A binder to this site on Arabidopsis thaliana VPS28-1 (vacuolar protein sorting-associated protein 28 homolog 1) faces a mixed chemical problem. The mostly helical surface combines aromatic rings and methionines, which favor burial, with charged side chains, which need water or polar partners. The binder is an antibody Fv with a heavy chain (HC) and a light chain (LC). Every structure and effect on binding described here comes from computation, not experiment.

Target sequence: MEVKLWNDKREREMYENFAELYAIIKATEKLEKAYIRDLISPSEYETECQKLIVHFKTLSASLKDMVPNIERFAETYKMDCSAAVYRLVTSGVPATVEHRAAASASTSSSASVVAECVQNFITSMDSLKLNMVAVDQVYPLLSDLSASLNKLSILPPDFEGKIKMKEWLLRLSKMGASDELTEQQARQLHFDLESSYNSFMAALPNAGN

Starting design: VH: QVQLVQSGAEVKKPGASVKVSCKASGYSFMRYGINWVRQAPGQGLEWMGWISALEGYTDYAQKVQGRVTMTADTSTSTAYMDLRSLRSDDTAVYYCARDRQFYPYYGMDVWGQGTTVTVSS VL: DIVMTQTPLSLSVTPGQPASISCKSSQSLLQSDGKTWLYWYLQKPGQPPQLLIYEVSNRFSGVPDRFSGSGSGTDFTLKISRVEAEDVGIYYCMQSIKLPLTFGQGTKVEIK

Here is the predicted structure of the unmutated complex.
């Protein structure tokens, strides 16, 4: 019983953690839908959403060896929980908090935020032309660019530039600070920056608003 | 050290069933997914499905859905693929392959030697 | 299902010369988390497939550095900088962004 219970207990604990992760994602999806449908107050939503986000972060960290990608988890079990995956993985904050941040950016002058984005794009591309390819040189540039893109509320969450820069930041975070991008990686990053910049400029509204 | 050893070749008639075994050694069997991939003579690779040894959860390719059952026995570290209602176009080499991770998305890093199944009248 | 198309289907190479294999997918293999789900396998004569490259460009353990992968979105390339006799076999690309996992048709590499 003890030897069999120990093996069963370990297996049971792993299975229970998977079930708990499943439950958190499902509960978050239901909460997001209730909020969109005005079935829960913004205050109650924010409180419950924050609890789920905290719980999710703790659980996903403990499961990272077996579940390194939450989107794959949701897809494997056919959960159809895209709102939850966005909230828990992509956003990391309740929708109410996200909306307040976007409104604050709009109030701060769109022209100033657009200028910041353009400056960050150009700085990043020029730095690569100057062969600044060490991780500790590149990461801050892309981080600043990503942050400025997120301030600009006219851009959708799935804007190509946001996705591409997030991908690069993730790649760089797995490298050592003094590691250098290969020539191929630097070329690809430069291409991705140019593509994202062109898309950014095309996404800007006409000045006649 | 890490290896997958499959059962021997099988010759079957149409309408019969075959059960291929895949014994794992050298690693924690329940922490990695097992894929089944087949290759018809002179043809490319075709994914048949995947099983989680920990959960017994399975996902099957639509082409074989309804005819295949994948199982895992954690006490013997052995995965099984049972294919029923055999047809001549099921003649192939059948491979089990371990994924690099628990889920079947990260690349198959260890392959069994293959099991030839011949279906002929 | 995602269709994976390899070119060429057959390639004869003088030993020591470079080889290049193209793989194109019918849909983007880039996921929203920034990962690209593209893999390369080699099946030597009489052997099961073996993993060469995972996630576009990462060489699997024990794979010589003459093998390199590249690409993005729907267009991917496997390069062998100097083909050796032991590199003979059929090369497959595979996608895992969606189940079912799907492979290219294979590219047979031979020595002239």
């Amino acid at each position: 019983m003890e030897v069999k219970l120990w093996n069963d207990k370990r297996e049971r604990e792993m299975y229970e953690n998977f079930a708990e992760l499943y439950a958190i994602i499902k509960a978050t999806e239901k909460l997001e839908k209730a909020y969109i449908r005005d079935l829960i107050s913004p205050s109650e939503y924010e409180t419950e959403c924050q609890k789920l986000i905290v719980h999710f972060k703790t659980l996903s960290a403990s499961l990272k060896d077996m579940v390194p990608n939450i989107e794959r988890f949701a897809e494997t079990y056919k959960m159809d929980c895209s709102a939850a995956v966005y909230r828990l993985v992509t956003s990391g904050v309740p929708a109410t908090v996200e909306h307040r941040a976007a409104a604050s950016a709009s109030t701060s002058s769109s022209a100033s935020v657009v200028a910041e984005c353009v400056q960050n794009f150009i700085t990043s591309m020029d730095s690569l032309k100057l062969n600044m390819v060490a991780v500790d040189q590149v990461y801050p540039l892309l981080s600043d660019l990503s942050a400025s893109l997120n301030k600009l509320s006219i851009l959708p969450p799935d804007f190509e530039g946001k996705i591409k820069m997030k991908e690069w930041l993730l790649r760089l975070s797995k490298m050592g600070a003094s590691d250098e991008l290969t020539e191929q990686q630097a070329r690809q990053l430069h291409f991705d920056l140019e593509s994202s910049y062109n898309s950014f400029m095309a996404a800007l509204p006409n000045a006649g608003n | 050290q890490v290896q997958l050893v499959q059962s021997g070749a099988e010759v079957k008639k149409p309408g019969a069933s075959v059960k291929v075994s895949c014994k794992a050694s050298g690693y924690s069997f329940m922490r990695y997914g097992i894929n089944w991939v087949r290759q018809a003579p002179g043809q490319g690779l075709e994914w048949m499905g995947w099983i989680s040894a920990l959960e017994g959860y399975t996902d099957y390719a639509q082409k074989v859905q309804g005819r295949v059952t994948m199982t895992a026995d954690t006490s013997t570290s052995t995965a099984y693929m049972d294919l029923r209602s055999l047809r001549s176009d099921d003649t192939a080499v059948y491979y089990c392959a371990r994924d690099r991770q628990f889920y079947p998305y990260y690349g198959m890093d260890v392959w069994g030697q293959g099991t030839t199944v011949t279906v002929s009248s | 299902d995602i269709v994976m198309t390899q070119t060429p289907l057959s390639l004869s190479v003088t030993p020591g010369q470079p080889a290049s294999i193209s793989c194109k997918s019918s849909q983007s293999l880039l996921q929203s988390d920034g990962k690209t789900w593209l893999y390369w396998y080699l099946q030597k004569p009489g052997q099961p497939p073996q993993l060469l490259i995972y996630e576009v460009s990462n060489r699997f353990s024990g794979v010589p550095d003459r093998f390199s992968g590249s690409g993005s979105g729907t267009d991917f390339t496997l390069k062998i900088s100097r083909v050796e006799a032991e590199d003979v076999g059929i090369y497959y690309c595979m996608q895992s962004i969606k189940l079912p996992l799907t492979f290219g048709q294979g590219t047979k590499v031979e020595i002239k």

Numbering runs sequentially along each chain, and residues without an HC or LC label belong to the target. Each mutant is made from, and compared with, the running best, which is initially the starting design.

LC Trp37, in CDR-L1, rests against target Arg72. Is the LC Trp37 to Phe mutant likely to gain or lose affinity?

Likely neither: predicted affinity holds, and the edit is not kept. The smaller ring only grazes Arg72. Elsewhere, HC Leu54 gains contact with Phe18 while HC Tyr106 loses Pro68, so the changes may roughly cancel.

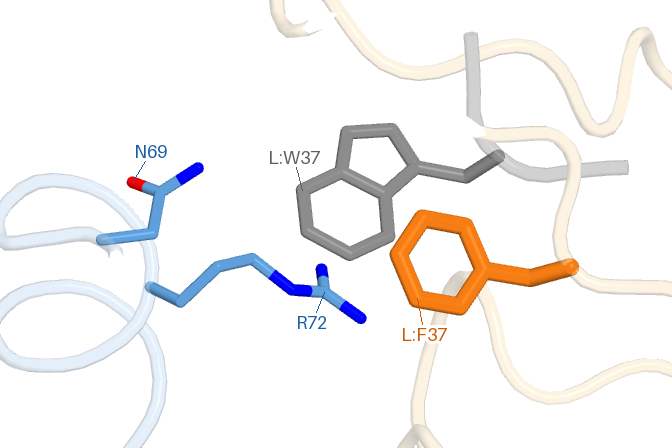
LC Trp37 to Phe, with the old side chain in gray, the new one in orange, and target Asn69 and Arg72 in blue. Here and below, any dashes link polar atoms that lie close in one sampled model; the description keeps to bonds found in a majority of the models.

HC Glu55, in CDR-H2, lies against target Tyr15 and Tyr77 and hydrogen bonds to the latter. Does HC Glu55 to Tyr improve predicted binding?

No, it is predicted to bind far worse, and the edit is dropped. The mutant cannot be placed reliably on the target. A bulky ring may fit poorly where a carboxylate could accept a bond from a tyrosine hydroxyl.

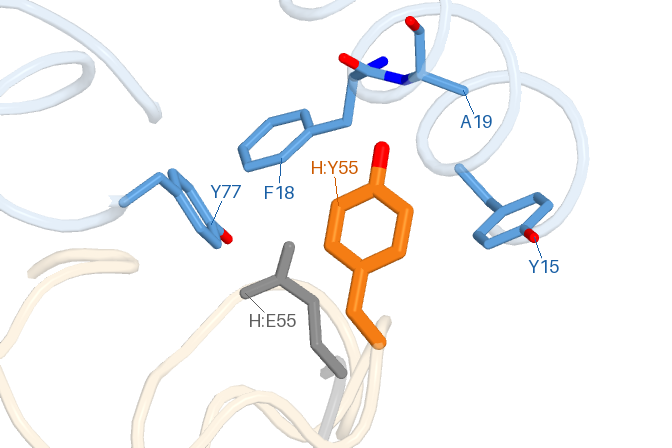
HC Glu55 to Tyr, near target Tyr15, Phe18 and Tyr77.

LC Trp37 to Tyr puts a phenol in place of the indole lying on target Arg72. After this edit, does predicted binding go down?

No, it goes up instead, and this mutant becomes the running best. Tyrosine only brushes Arg72, HC Leu54 picks up Phe18, and HC Tyr106 leaves Pro68. Phenylalanine produces the same shifts, so the contacts do not explain the gain. The hydroxyl may simply suit these polar surroundings.

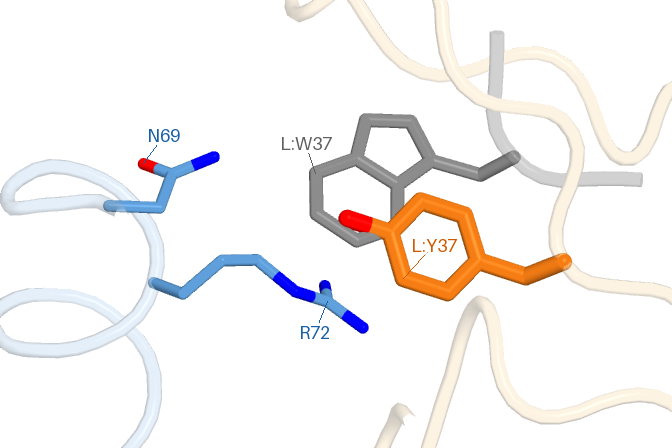
LC Trp37 to Tyr, near target Asn69 and Arg72.

HC Gln101, in CDR-H3, makes only glancing contact with target Asp65 and Pro68. Is HC Gln101 to Val likely to raise or lower affinity?

It is predicted to lower it sharply, and glutamine stays. No dependable bound structure emerges. Valine branches close to the backbone and has no polar side-chain group, either of which could be costly here.

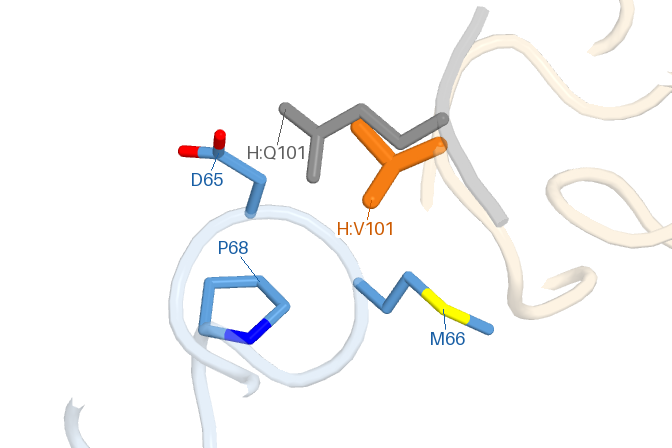
HC Gln101 to Val, near target Asp65, Met66 and Pro68.

HC Gln101 to Ser replaces the same amide, at the edge of Asp65 and Pro68, with a small hydroxyl side chain. Is this mutant expected to bind better?

No, predicted binding is far worse, its placement is uncertain, and the running best stands. Polarity alone seems insufficient, perhaps because serine lacks the reach or bonding geometry of an amide.

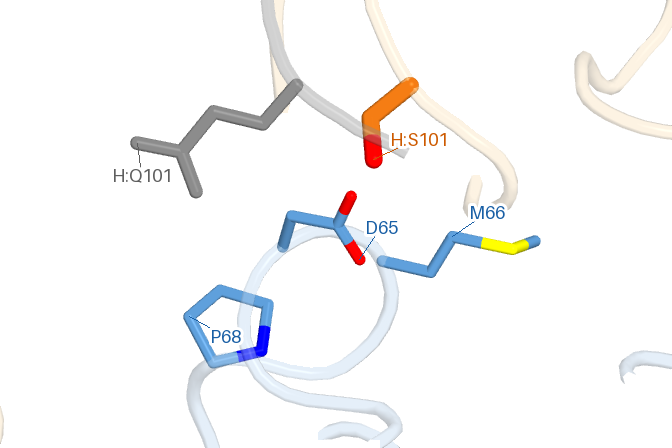
HC Gln101 to Ser, near target Asp65, Met66 and Pro68.

HC Arg31, in CDR-H1, leans on target Met14 and Met66, close to the like charge of Arg10. After HC Arg31 to Gln, does predicted binding go down?

Yes, steeply, so arginine is retained. With no trustworthy model of the complex, the reason is tentative: the long side chain's contact with the methionines may be worth more than relief from charge repulsion.

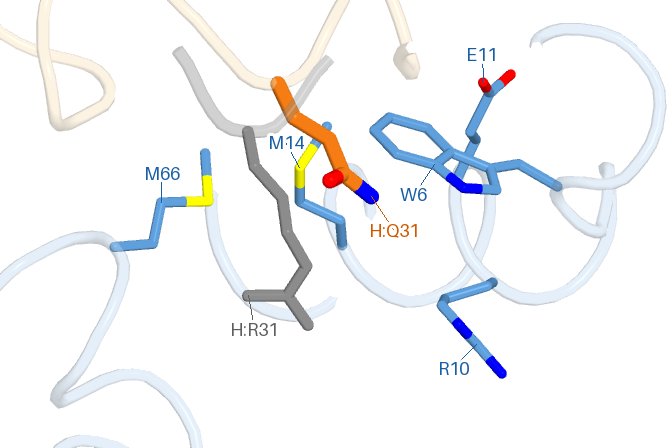
HC Arg31 to Gln, near target Arg10, Met14 and Met66.

HC Gly56, in CDR-H2, just reaches target Lys4. Is the HC Gly56 to Val mutant likely to gain or lose affinity?

It is predicted to lose a great deal and is set aside. Its binding geometry is unresolved. Glycine permits tight turns that valine resists, so the edit may distort the loop carrying HC Glu55 and HC Tyr57, or crowd the target.

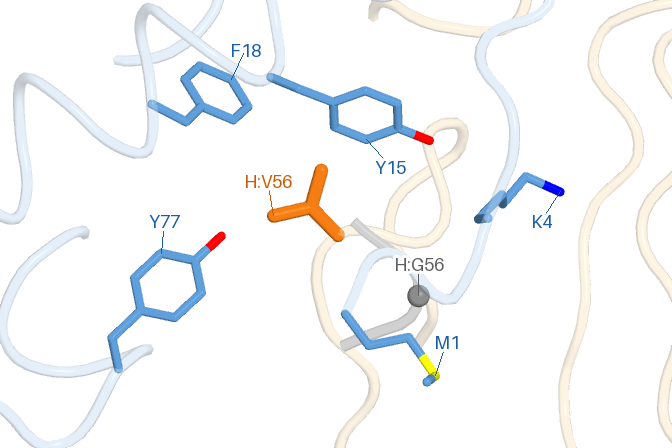
HC Gly56 to Val, with target Lys4, Tyr15 and Tyr77.

HC Gln101 to Asn shortens the side chain that skims target Asp65 and Pro68 by one methylene. Does this improve predicted binding?

Yes, predicted binding rises, and the edit joins LC Tyr37 in the running best. Asparagine hydrogen bonds to the backbone of Asp65. HC Tyr103 gains packing against Phe18, as does LC Asp33 against Asn69, while HC Arg31 loses its closeness to Arg10 and Met14. Given the valine and serine results, an amide seems to suit this position, and the shorter one probably lines up better with the backbone.

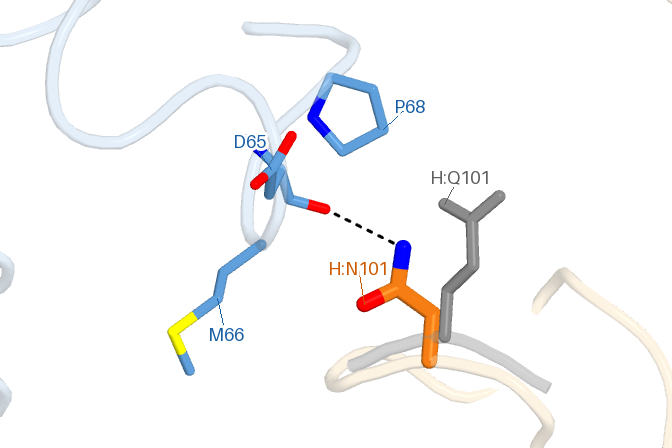
HC Gln101 to Asn, near target Asp65, Met66 and Pro68.

In the running best, HC Tyr106 of CDR-H3 again sits against target Pro68. After HC Tyr106 to Trp, does predicted binding fall?

Yes, by a wide margin, and tyrosine stays. The mutant has no convincing docked arrangement. Aromatic faces generally pair well with proline, but the larger indole may not fit this space.

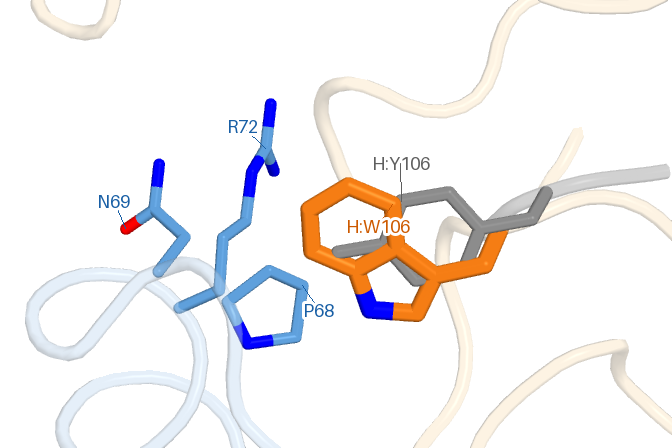
HC Tyr106 to Trp, near target Pro68, Asn69 and Arg72.

HC Tyr103, in CDR-H3, nestles among target Phe18, Phe73, Thr76 and Tyr77 and hydrogen bonds to Tyr77. LC Asp33, in CDR-L1, touches and hydrogen bonds to Asn69. Is a mutant combining HC Tyr103 to Ile with LC Asp33 to Ala likely to gain or lose affinity?

It is predicted to lose heavily, and neither edit is kept. The new contacts cannot be assigned reliably. Isoleucine may be the wrong shape for the aromatic cluster, and alanine's side chain cannot bond to Asn69. Either edit, or both, could be responsible.

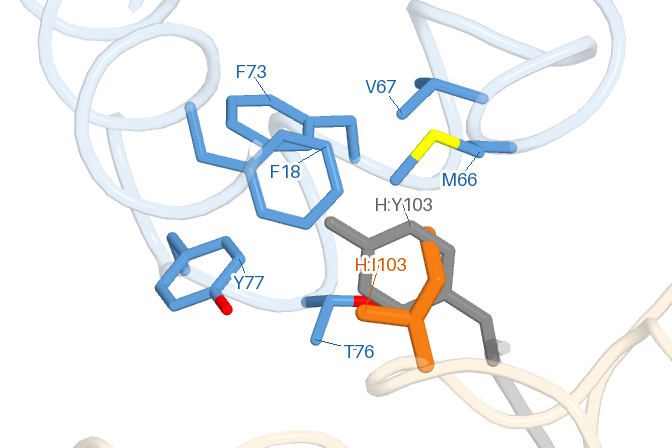
HC Tyr103 to Ile, near target Phe18, Phe73, Thr76 and Tyr77.

HC Glu55, beside target Tyr15, and HC Tyr103, in the aromatic cluster, both hydrogen bond to Tyr77. Do HC Glu55 to Trp and HC Tyr103 to Trp together improve predicted binding?

No, predicted binding is far weaker, with no well-defined complex, and both edits are discarded. Two indoles may overcrowd the space around Tyr77. The earlier tyrosine result makes a ring at HC position 55 suspect, though this mutant cannot separate the effects.

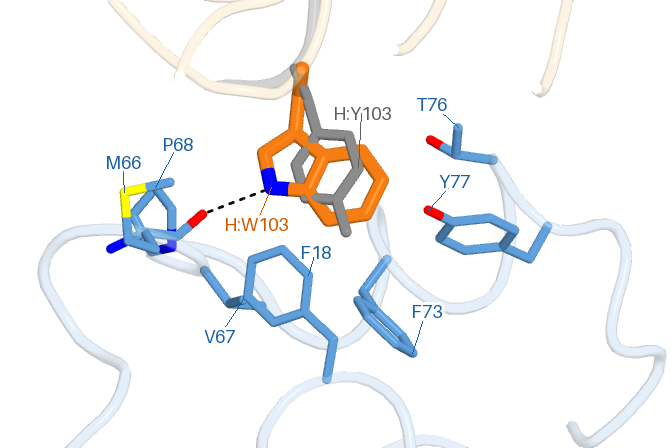
HC Tyr103 to Trp, near target Phe18, Phe73, Thr76 and Tyr77.

HC Tyr57, in CDR-H2, lies on target Tyr77 and bonds to the backbone of Thr76, while HC Asn101 bonds to that of Asp65. After HC Tyr57 to Leu and HC Asn101 to Lys, does predicted binding go down?

Yes, it drops greatly, leaving the running best unchanged. The modelled placement is too doubtful to interpret. Leucine has no hydrogen-bonding side chain, and lysine may be too long for asparagine's place despite the nearby negative charge. Their shares of the loss are unknown.

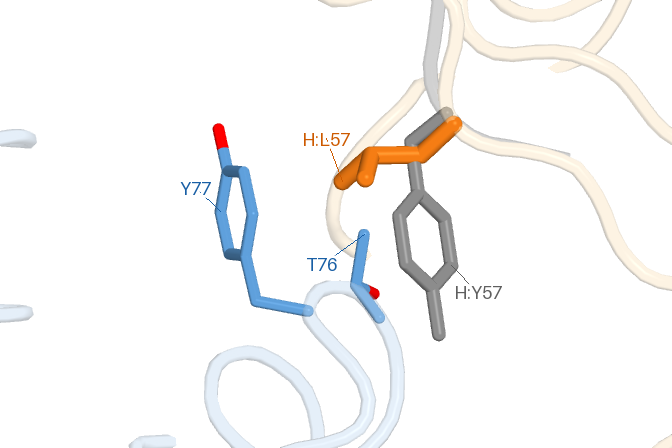
HC Tyr57 to Leu, near target Thr76 and Tyr77, with the old binder overlaid on the new pose.

HC Ser28, in CDR-H1, has no consistent contact with the target, whereas HC Tyr103 meets Phe18, Phe73, Thr76 and Tyr77. Is a mutant with HC Ser28 to Phe and HC Tyr103 to Leu likely to gain or lose affinity?

It is predicted to gain, and both edits enter the running best. HC Phe28 lies across Arg10, Glu11 and Met14. HC Leu103 keeps Phe73 and Thr76 but gives up Phe18 and Tyr77, which gain contacts from HC Glu55 and HC Phe102, respectively. HC Tyr57 loses its backbone bond, and LC Asp33 its packing against Asn69. Added burial on the helix and compensation by neighbors may outweigh these losses, but neither edit can be credited alone.

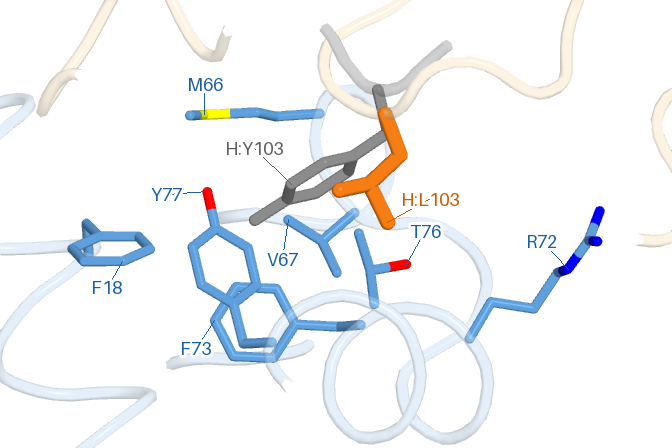
HC Tyr103 to Leu, near target Phe18, Phe73, Thr76 and Tyr77.

HC Phe28 covers target Arg10, Glu11 and Met14, and HC Phe102, in CDR-H3, contacts Phe18, Met66 and Tyr77. Do HC Phe28 to Tyr and HC Phe102 to Tyr improve predicted binding?

No, it is predicted to be far worse, and both phenylalanines stay. HC Tyr28 keeps Arg10 and Met14 and bonds to the backbone of Glu11, while HC Tyr102 loses Tyr77. HC Thr74 bonds to Glu11, HC Leu54 touches it, and HC Tyr57 regains its backbone bond. However, HC Leu54 and HC Glu55 leave Phe18, and HC Tyr106 leaves Pro68. The extra hydrogen bonds apparently fail to repay the lost nonpolar packing, though either hydroxyl could be the cause.

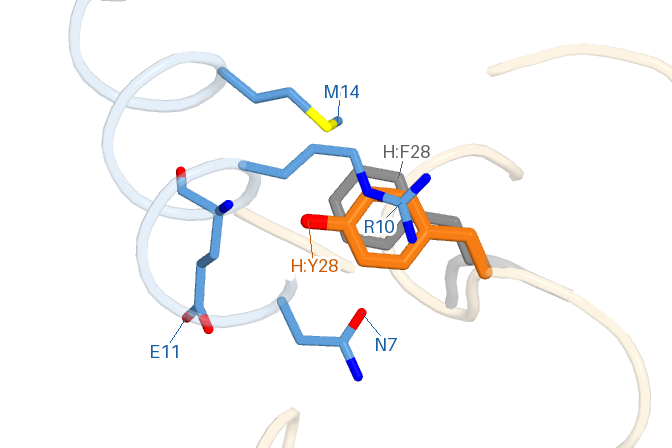
HC Phe28 to Tyr, near target Arg10, Glu11 and Met14.

The best design overall carries HC Ser28 to Phe, HC Gln101 to Asn, HC Tyr103 to Leu and LC Trp37 to Tyr. It is predicted to bind far better than the start, and its interface is modelled with confidence.

Final sequence: VH: QVQLVQSGAEVKKPGASVKVSCKASGYFFMRYGINWVRQAPGQGLEWMGWISALEGYTDYAQKVQGRVTMTADTSTSTAYMDLRSLRSDDTAVYYCARDRNFLPYYGMDVWGQGTTVTVSS VL: DIVMTQTPLSLSVTPGQPASISCKSSQSLLQSDGKTYLYWYLQKPGQPPQLLIYEVSNRFSGVPDRFSGSGSGTDFTLKISRVEAEDVGIYYCMQSIKLPLTFGQGTKVEIK

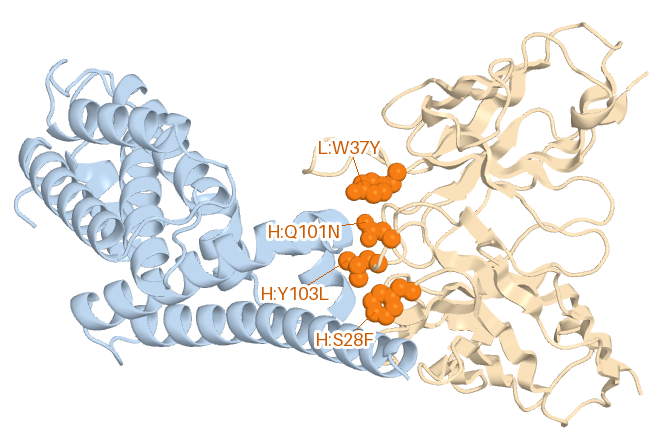
The final complex, with the target pale blue, the binder pale orange and side chains that differ from the start as orange spheres.

For this target, the predictions favor a nonpolar center. HC Leu54, HC Phe102 and HC Leu103 cover the patch around Phe18, Phe73 and Tyr77, HC Phe28 and the long HC Arg31 cover Met14, and HC Tyr106 rests on Pro68. The support for HC Phe28 and HC Leu103 applies to them as a pair.

Around that center, they favor well-placed polar groups: a short amide at HC position 101 for the Asp65 backbone, glutamate at HC position 55 for Tyr77 and, for less clear reasons, tyrosine at LC position 37. The model also pairs HC Asp59 with Lys78, HC Tyr105 with Thr76, LC Ser32 with Glu71, LC Asp33 with Asn69, and the CDR-L3 backbone with Arg72, though none of these is tested alone.

The predictions disfavor tyrosine at HC position 55, valine for HC Gly56, glutamine for HC Arg31, valine or serine at HC position 101, tryptophan for HC Tyr106, and hydroxyls added to both HC Phe28 and HC Phe102. Overall, they appear to reward fit more than extra bulk or extra hydrogen bonds.